A study of a nanobody against a Lar family restriction alleviation protein

One lysine stands out on this target, a restriction alleviation protein of the Lar family from Clostridium. It sits in a loop near the end of the chain, with its positive charge within reach of several loops of the nanobody. Around it lie a short helix carrying an acid, a histidine and greasy residues, and a strand region with both greasy and polar patches. The structures are predicted, and every verdict on binding rests on interface scores computed from them, not on measurement; whether any design really binds is unknown.

Target: MIWIECIKSIASTGKAGKCPYCGNINTDYAHVKVDNENGYLDVWCNECKKMGHISRVRINKEIKNVINLDEVHKVIPKYEITY

Starting nanobody: DVQLQASGGGSVQAGGSLRLSCVASQNVDDFRYIGWYRQVPGSQRERVALILIGFIYYAGSVEGRFTISRDNAKNSIYLQMNNLKPEDSAVYYCRAADTGDYWGQGTQVTVSS

A model of the two together, with the target as the first chain:
Amino acid sequence: MIWIECIKSIASTGKAGKCPYCGNINTDYAHVKVDNENGYLDVWCNECKKMGHISRVRINKEIKNVINLDEVHKVIPKYEITY
Amino acid sequence: DVQLQASGGGSVQAGGSLRLSCVASQNVDDFRYIGWYRQVPGSQRERVALILIGFIYYAGSVEGRFTISRDNAKNSIYLQMNNLKPEDSAVYYCRAADTGDYWGQGTQVTVSS
Repeated sequence: MIWIECIKSIASTGKAGKCPYCGNINTDYAHVKVDNENGYLDVWCNECKKMGHISRVRINKEIKNVINLDEVHKVIPKYEITY
Repeated sequence: DVQLQASGGGSVQAGGSLRLSCVASQNVDDFRYIGWYRQVPGSQRERVALILIGFIYYAGSVEGRFTISRDNAKNSIYLQMNNLKPEDSAVYYCRAADTGDYWGQGTQVTVSS
């Protein structure tokens, strides 16, 4: 998974890391809550307009920047998903 | 603009089955998610079943009884509802999201004991 180093930065710093394609730090993320315990993670680069998607993420109190599924179209850009 | 049209509702005795259909004006794989909500009068719409990227969600109250599926060639999704109970009676709505948030008109499901 090409986004893994970008995602690891979230745990250590609270922010997404460098884009794996262009190296730019203009990246963001959101955890999306689908139910009380389950969701997914999207991470994206605003320069390249590419994103990574991690399904089946457990949503607990330690998870940062959690939004509801109803907010996805307002918060998460529709960029090209890469793996 | 995205169009969603739900159909397949009706009346059935408890223990019976119904199959709902939702036809979209575009390929269902183009949405971030698409699926079914239901609403009993006086309550908020509740999430029933959704196709998301990489997994399918079911509400606990319907898991094992309802199955969501898709047919990309027909721009459609389906909800197979088995072993229906009176508490499943509601208006069922198809919902999809991409850069916008879209709802169908709903289809009534009535389950009598």

Residues are numbered sequentially along each chain, not by an antibody scheme. The lysine is K78. In the starting design, the binder's D30, R32, D98 and T99 all meet it, while R47 and R95 form salt bridges with the target's D70. Each variant below is compared with the parent, the best design so far, which at first is the starting design.

What happens when F55, in CDR2, becomes tryptophan (F55W)? The calculation gives a large predicted gain, and F55W becomes the parent. F55 lies against the target's Y40, S55 and R56; W55 keeps R56 and reaches V34, N38 and G39 instead of the other two. Nearby, I53 adds a backbone hydrogen bond to S55. A larger aromatic surface probably suits this mixed patch of strand residues.

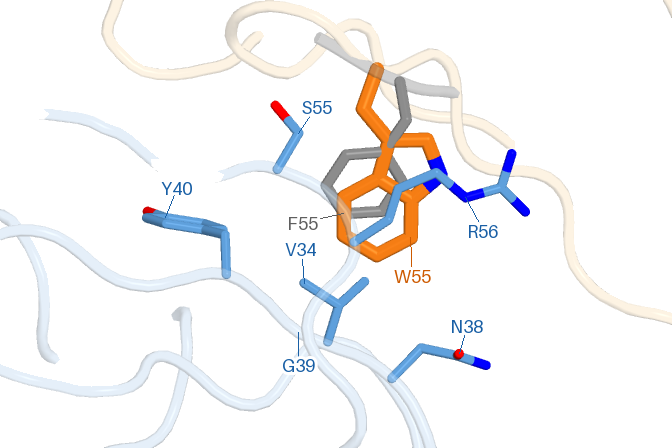
F55W in close-up, with the old side chain in gray, the new one in orange and target residues V34, N38, G39, Y40, S55 and R56 in blue. Throughout, dashed lines are the polar contacts of just the one model drawn; some don't hold up in repeat predictions, and the text doesn't count them.

Two CDR2 leucines come next: what does L50F + L52M do? It is strongly disfavored by the calculation, so the F55W design remains the parent. There, L50 only grazes the target's L69 and L52 rests on V34. In the variant, neither new side chain has a placement the model trusts. Both replacements are still greasy, so lost polarity can't be the reason; a poor fit of the new shapes is possible, but the pair doesn't show which swap matters.

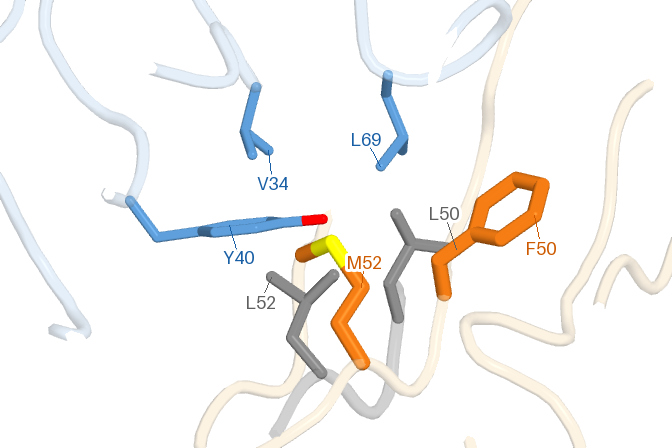
L50F and L52M in close-up, with target residues V34, Y40 and L69.

Does D101, in CDR3, need its negative charge? Test it with D101S. The swap is predicted to be harmless, with no real change either way, and the parent stays. D101 leans on the target's H73, and S101 does the same. The charge seems to add little here, since a small polar side chain keeps the same contact.

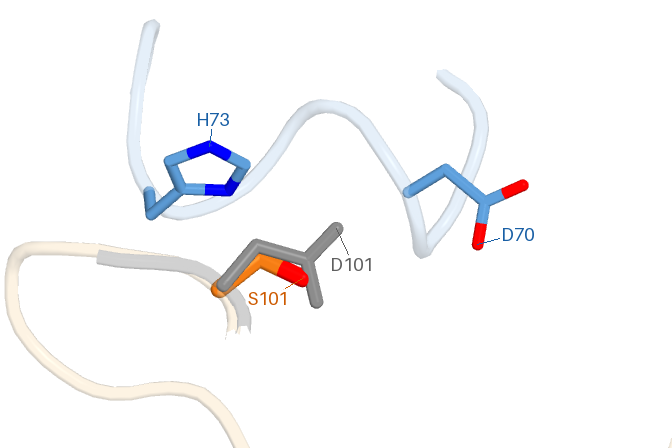
D101S in close-up, with target residues D70 and H73.

What if L52 becomes a larger aromatic while R95, in CDR3, loses its charge (L52F + R95N)? This variant is far inferior by the score, and the parent is kept. F52 actually touches more than L52 did, adding Y40 and L69 to V34. But R95 gives up its salt bridge with D70, R47 loses its own bridge to that acid, and T99 comes away from K78. Losing positive charge opposite D70 may outweigh the extra greasy contact, though the two swaps aren't separated.

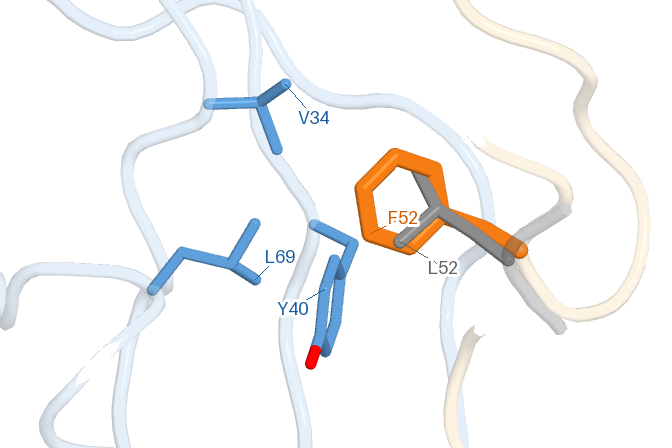
L52F in close-up, with target residues V34, Y40 and L69.

How does a slightly longer acid fare at D98, in CDR3 (D98E)? The calculation sees essentially no difference, and the parent is retained. D98 already lies against K78, and E98 adds a salt bridge to it. R32 also meets H73, and Y57 gains a hydrogen bond to D35. Against that, R47 and R95 both lose their bridges to D70, and T99 leaves K78. The gains and losses may roughly cancel.

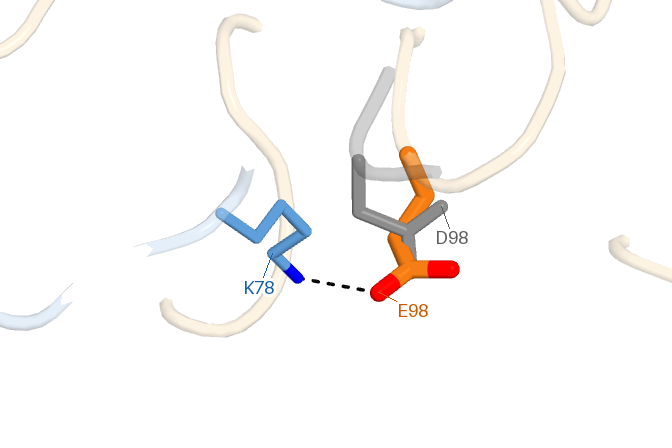
D98E in close-up, with target residue K78.

Y57, in CDR2, rests on the target's V34 and D35. Can an acid take its place (Y57D)? The predicted loss is large, and the parent stands. The model finds no dependable position for D57. An aspartate lacks the aromatic surface that covered V34, and its negative charge would face the like charge of D35, a likely reason for the result.

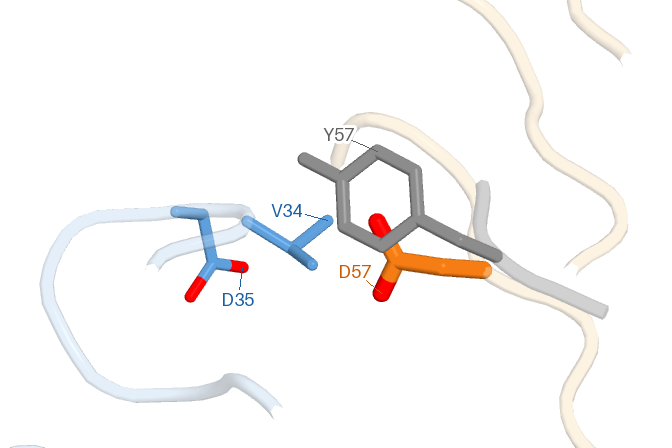
Y57D laid onto the earlier design's pose, with target residues V34 and D35.

What follows from changing CDR1 and CDR2 together with R32P + I53L? The pair is predicted to be very harmful, leaving the parent in place. R32 lies along V72, I76 and K78 and its side chain hydrogen-bonds to the backbone of I76; I53 covers H53 and I81 and makes backbone hydrogen bonds to H53 and S55. The variant's pose is too uncertain to trust for either residue. Proline can't offer arginine's polar, charged side chain, which may matter, but I53L could contribute too.

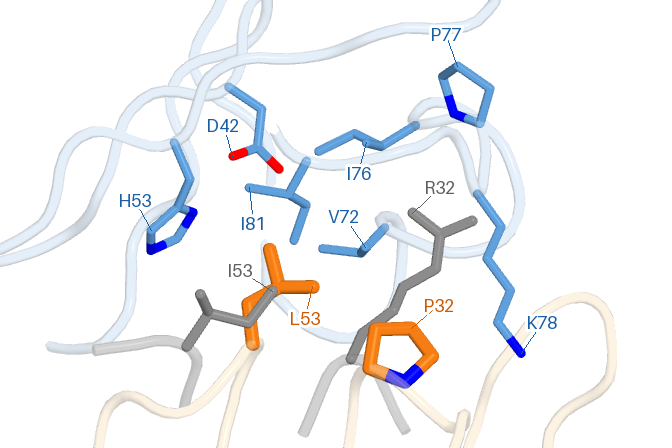
R32P and I53L in close-up, with target residues D42, H53, V72, I76, P77, K78 and I81.

Could R32 be greasy instead, with an acid added next to I53 (R32L + G54E)? By the calculation this is far worse than the parent, which is carried on. R32 has the contacts just described, while G54 merely brushes S55. Neither L32 nor E54 is placed with confidence. Leucine can't replace the arginine's hydrogen bond to I76, a plausible part of the loss, but the glutamate's share is unknown.

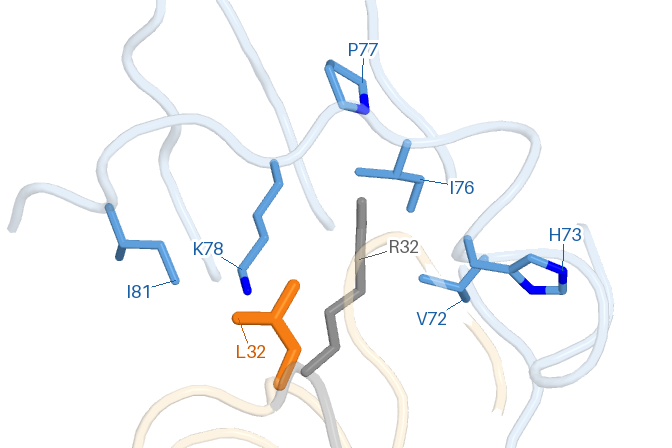
R32L laid onto the earlier design's pose, with target residues V72, H73, I76, P77, K78 and I81.

Would tyrosines serve at both R32 and W55 (R32Y + W55Y)? They are strongly disfavored by the calculation, and the parent remains. W55 spans V34, N38, G39 and R56, and R32 holds the I76 and K78 side of the site. With both changed, the model no longer settles on how either residue meets the target. Tyrosine is aromatic and polar, but it has neither arginine's charge nor tryptophan's size; either lack could be at fault.

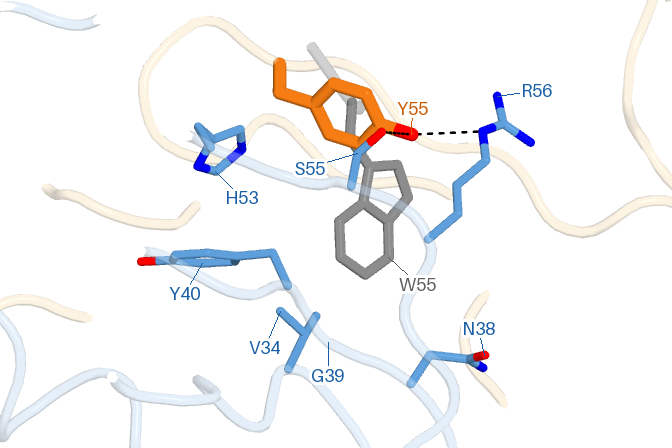
W55Y in close-up, with target residues V34, N38, G39, Y40, H53, S55 and R56.

What does a bulky aromatic do at D101 when L52 is trimmed (L52V + D101W)? A large predicted loss follows, and the parent isn't replaced. V52 moves from V34 to Y40, and W101 leaves H73 for L69 and D70. R47 and L50 now touch V34, but R47 loses its salt bridge with D70, I53 its backbone hydrogen bond to H53, and R32 trades the backbone of I76 for that of Y79. The large tryptophan may disturb its neighbors, though L52V can't be cleared.

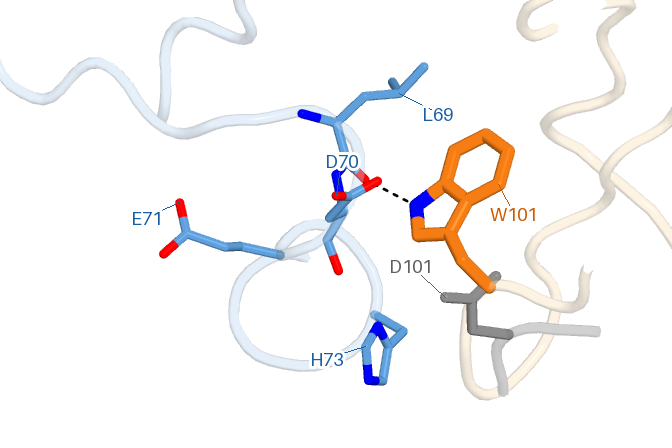
D101W in close-up, with target residues L69, D70, E71 and H73.

If Y57 needs only a greasy surface, Y57L should be tolerated. Is it? No: the variant is far inferior by the score, and the parent holds. L57 still covers V34 but no longer D35. Elsewhere R32 gains a hydrogen bond to the backbone of P77, while R47 loses both L69 and its bridge to D70. Leucine lacks tyrosine's polar group and aromatic ring, so it probably suits only half of this spot.

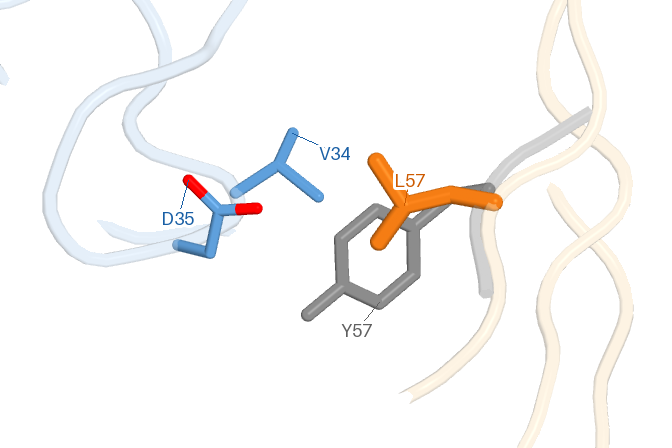
Y57L in close-up, with target residues V34 and D35.

What about the opposite charge to D35, in Y33T + Y57K? This pair too is predicted to be very harmful, so the parent continues. K57 forms a salt bridge with D35 but leaves V34, and T33, in CDR1, hardly meets L69, where Y33 had lain firmly. D30 gains a bridge to K78 and R32 a hydrogen bond to the backbone of P77, but R32 slips off K78. The new charge pairs may not repay the lost greasy contact, to which both swaps contribute.

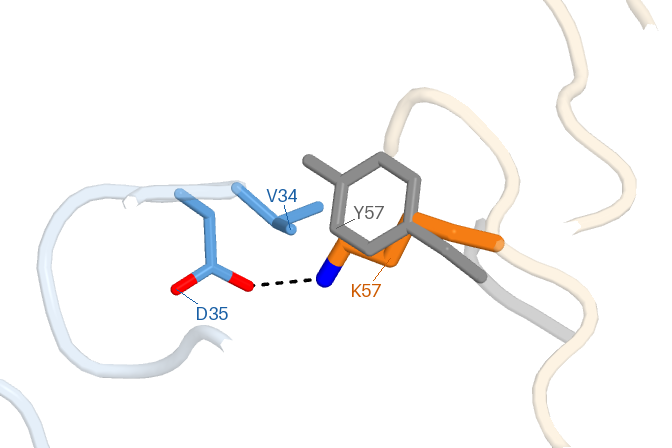
Y57K in close-up, with target residues V34 and D35.

How do L52M and W55T fare together? Their predicted loss is large, and the parent is unchanged. L52 had covered V34, and W55 the wider patch from V34 to R56; now the placement of both new residues is in doubt. Threonine is small and has no aromatic ring, so it can't cover what tryptophan did, a likely factor, though L52M may also cost something.

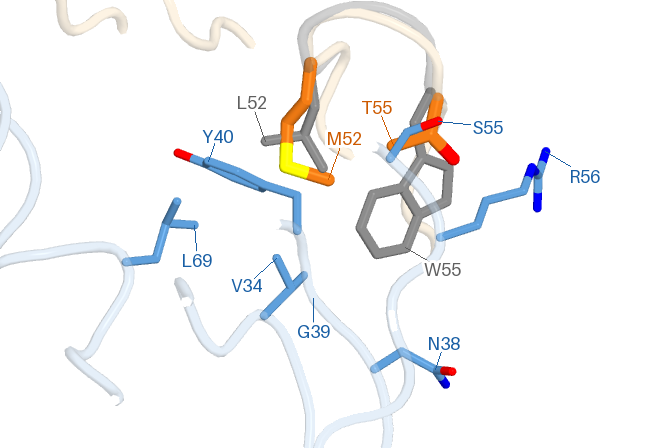
L52M and W55T in close-up, with target residues V34, N38, G39, Y40, S55, R56 and L69.

G100, in CDR3, has only a glancing contact with H73. Does a long acid there help (G100E)? The variant is disfavored by the calculation, a plain loss rather than a large one, and the parent stays. E100 touches H73 just as lightly as the glycine did. The contacts don't explain the drop.

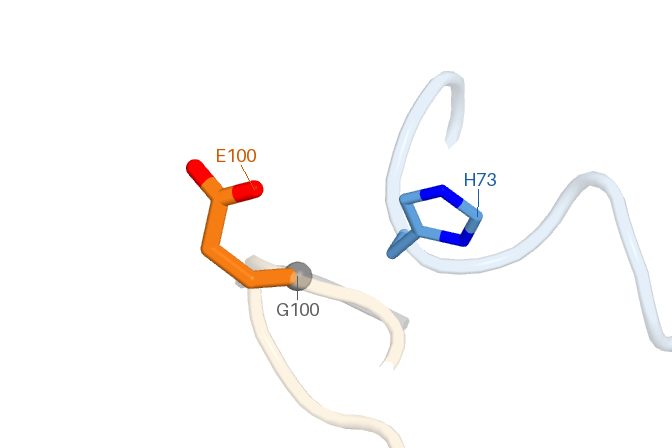
G100E in close-up, with target residue H73.

What if CDR2 becomes more polar at two places, I53H + W55N? It is predicted to bind far worse, and the parent is kept. The isoleucine's contacts with H53 and I81 and the tryptophan's broad cover are no longer resolved with any confidence. Both swaps trade greasy surface for polarity, which may be the trouble, but their effects can't be told apart.

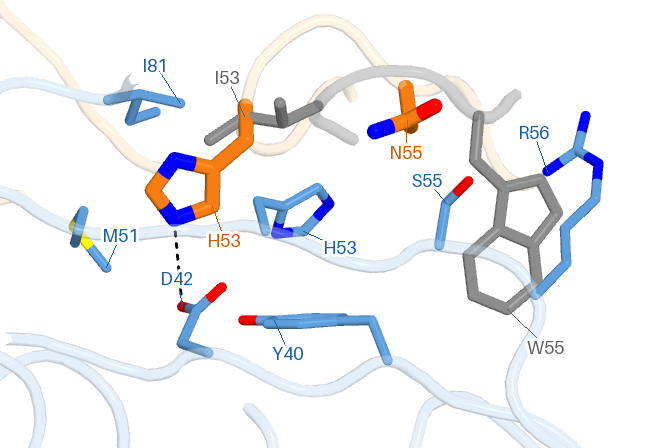
I53H and W55N in close-up, with target residues Y40, D42, M51, H53, S55, R56 and I81.

Do two leucines work, one in CDR1 and one in CDR3 (Y33L + A97L)? The pair brings a plain predicted gain and becomes the parent. L33 keeps Y33's contact with L69, and L97 reaches V72 and H73, where A97 had no steady contact. R47 shifts, losing L69 and its bridge to D70 but meeting V34 and D35; Y57 gains a hydrogen bond to D35, and R32 comes off K78. The added greasy contact on the helix may help, though credit belongs to the pair.

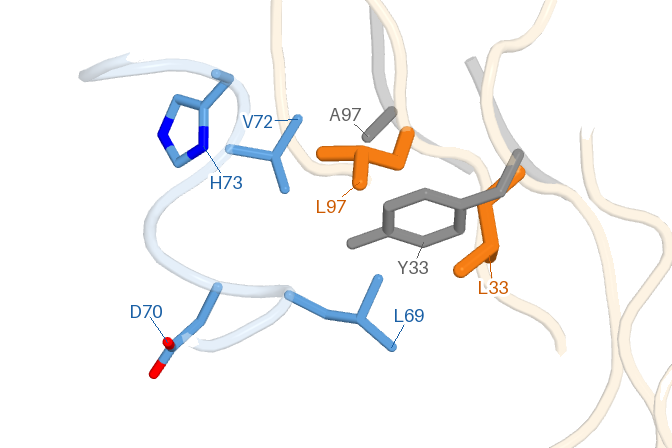
Y33L and A97L in close-up, with target residues L69, D70, V72 and H73.

With R32 now holding only its hydrogen bond to the backbone of I76, is it still needed? Try R32T alone. The calculation answers with a large predicted loss, and the parent with the two leucines is retained. T32 only skims Y40, V72 and K78, and the bond to I76 is gone. Threonine is polar but much shorter than arginine, and probably can't keep that link.

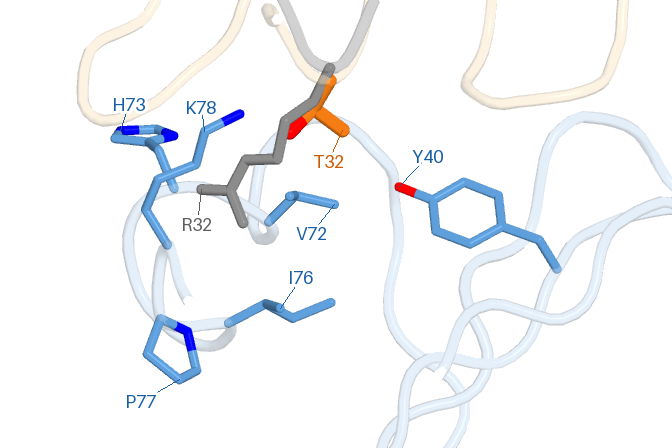
R32T in close-up, with target residues Y40, V72, H73, I76, P77 and K78.

Can G54 carry a small polar side chain while R95 becomes neutral (G54S + R95Q)? This is far inferior by the score, and the parent stays. S54 does hydrogen-bond to S55, but I53 loses its backbone hydrogen bonds to both H53 and S55. R95, which in this parent only grazes L69 and D70, becomes Q95 with no lasting contact. The loss of I53's bonds may weigh most, but which swap causes it is unclear.

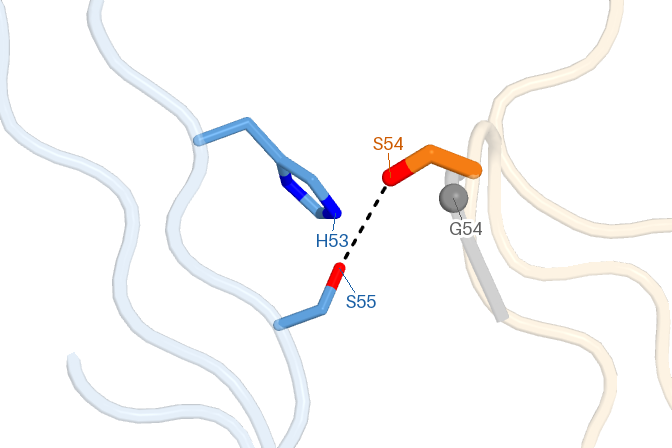
G54S in close-up, with target residues H53 and S55.

What do I34L, in CDR1, and T99L, in CDR3, do together? They are superior by the score, a plain predicted gain, and the design takes over as the parent. Position 34 has no steady target contact before or after. L99 stays against K78, as T99 did, and D30 adds a salt bridge to that lysine. Leucine's greasier surface may suit the carbon chain of K78, but I34L could also matter.

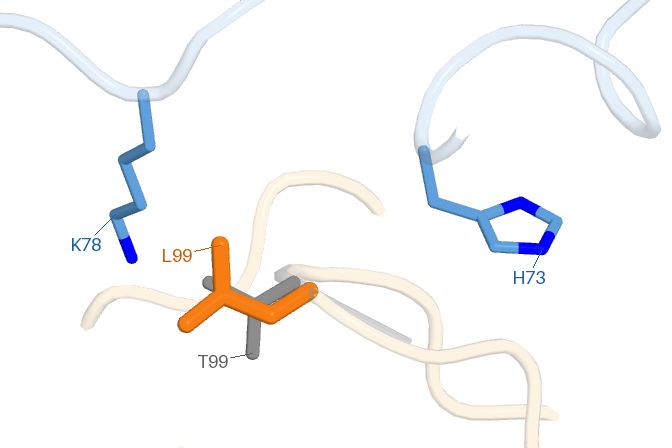
T99L in close-up, with target residues H73 and K78.

This last parent is the overall best, with a large predicted gain over the starting design. It carries F55W, Y33L, A97L, I34L and T99L.

Final design: DVQLQASGGGSVQAGGSLRLSCVASQNVDDFRLLGWYRQVPGSQRERVALILIGWIYYAGSVEGRFTISRDNAKNSIYLQMNNLKPEDSAVYYCRALDLGDYWGQGTQVTVSS

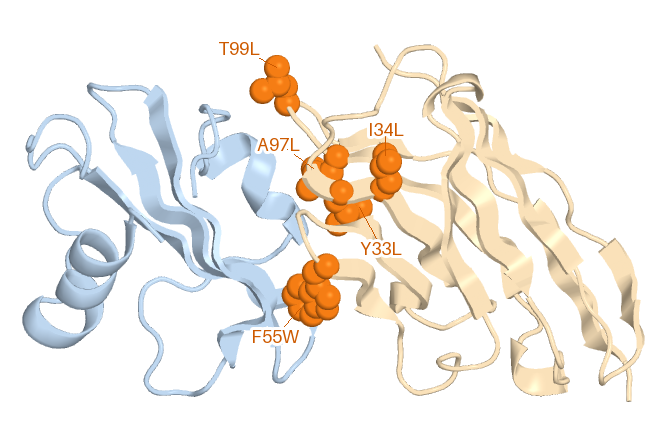
The whole final complex, with the target in pale blue, the binder in pale orange and the side chains that differ from the start as orange spheres.

What, then, does this target want from a binder? Over the strand patch from V34 to R56, the predictions favor a large aromatic at 55: tryptophan beats phenylalanine on its own, while tyrosine, threonine and asparagine appear only in losing pairs. At 57 they favor tyrosine, which covers V34 and D35 together; leucine and aspartate fail alone, and lysine fails beside Y33T. Arginine at 32 is favored for its link to the backbone of I76, with threonine the clearest evidence against a substitute. Leucine at 52 and isoleucine at 53 look worth keeping, though their replacements were tried only in pairs.

Along the helix, greasy side chains at 33 and 97 are favored for L69, V72 and H73, with the credit shared. Around K78, the predictions favor an acid at 98, where aspartate and glutamate do equally well, and accept leucine at 99. Position 101 tolerates serine, but tryptophan there came with a loss. It seems wise to avoid an acid at 100, and to be wary of side chains at 54 and of neutral ones at 95, whose costs were never isolated. Above all, a new contact or salt bridge is no guarantee of a better predicted binder if neighboring contacts are lost.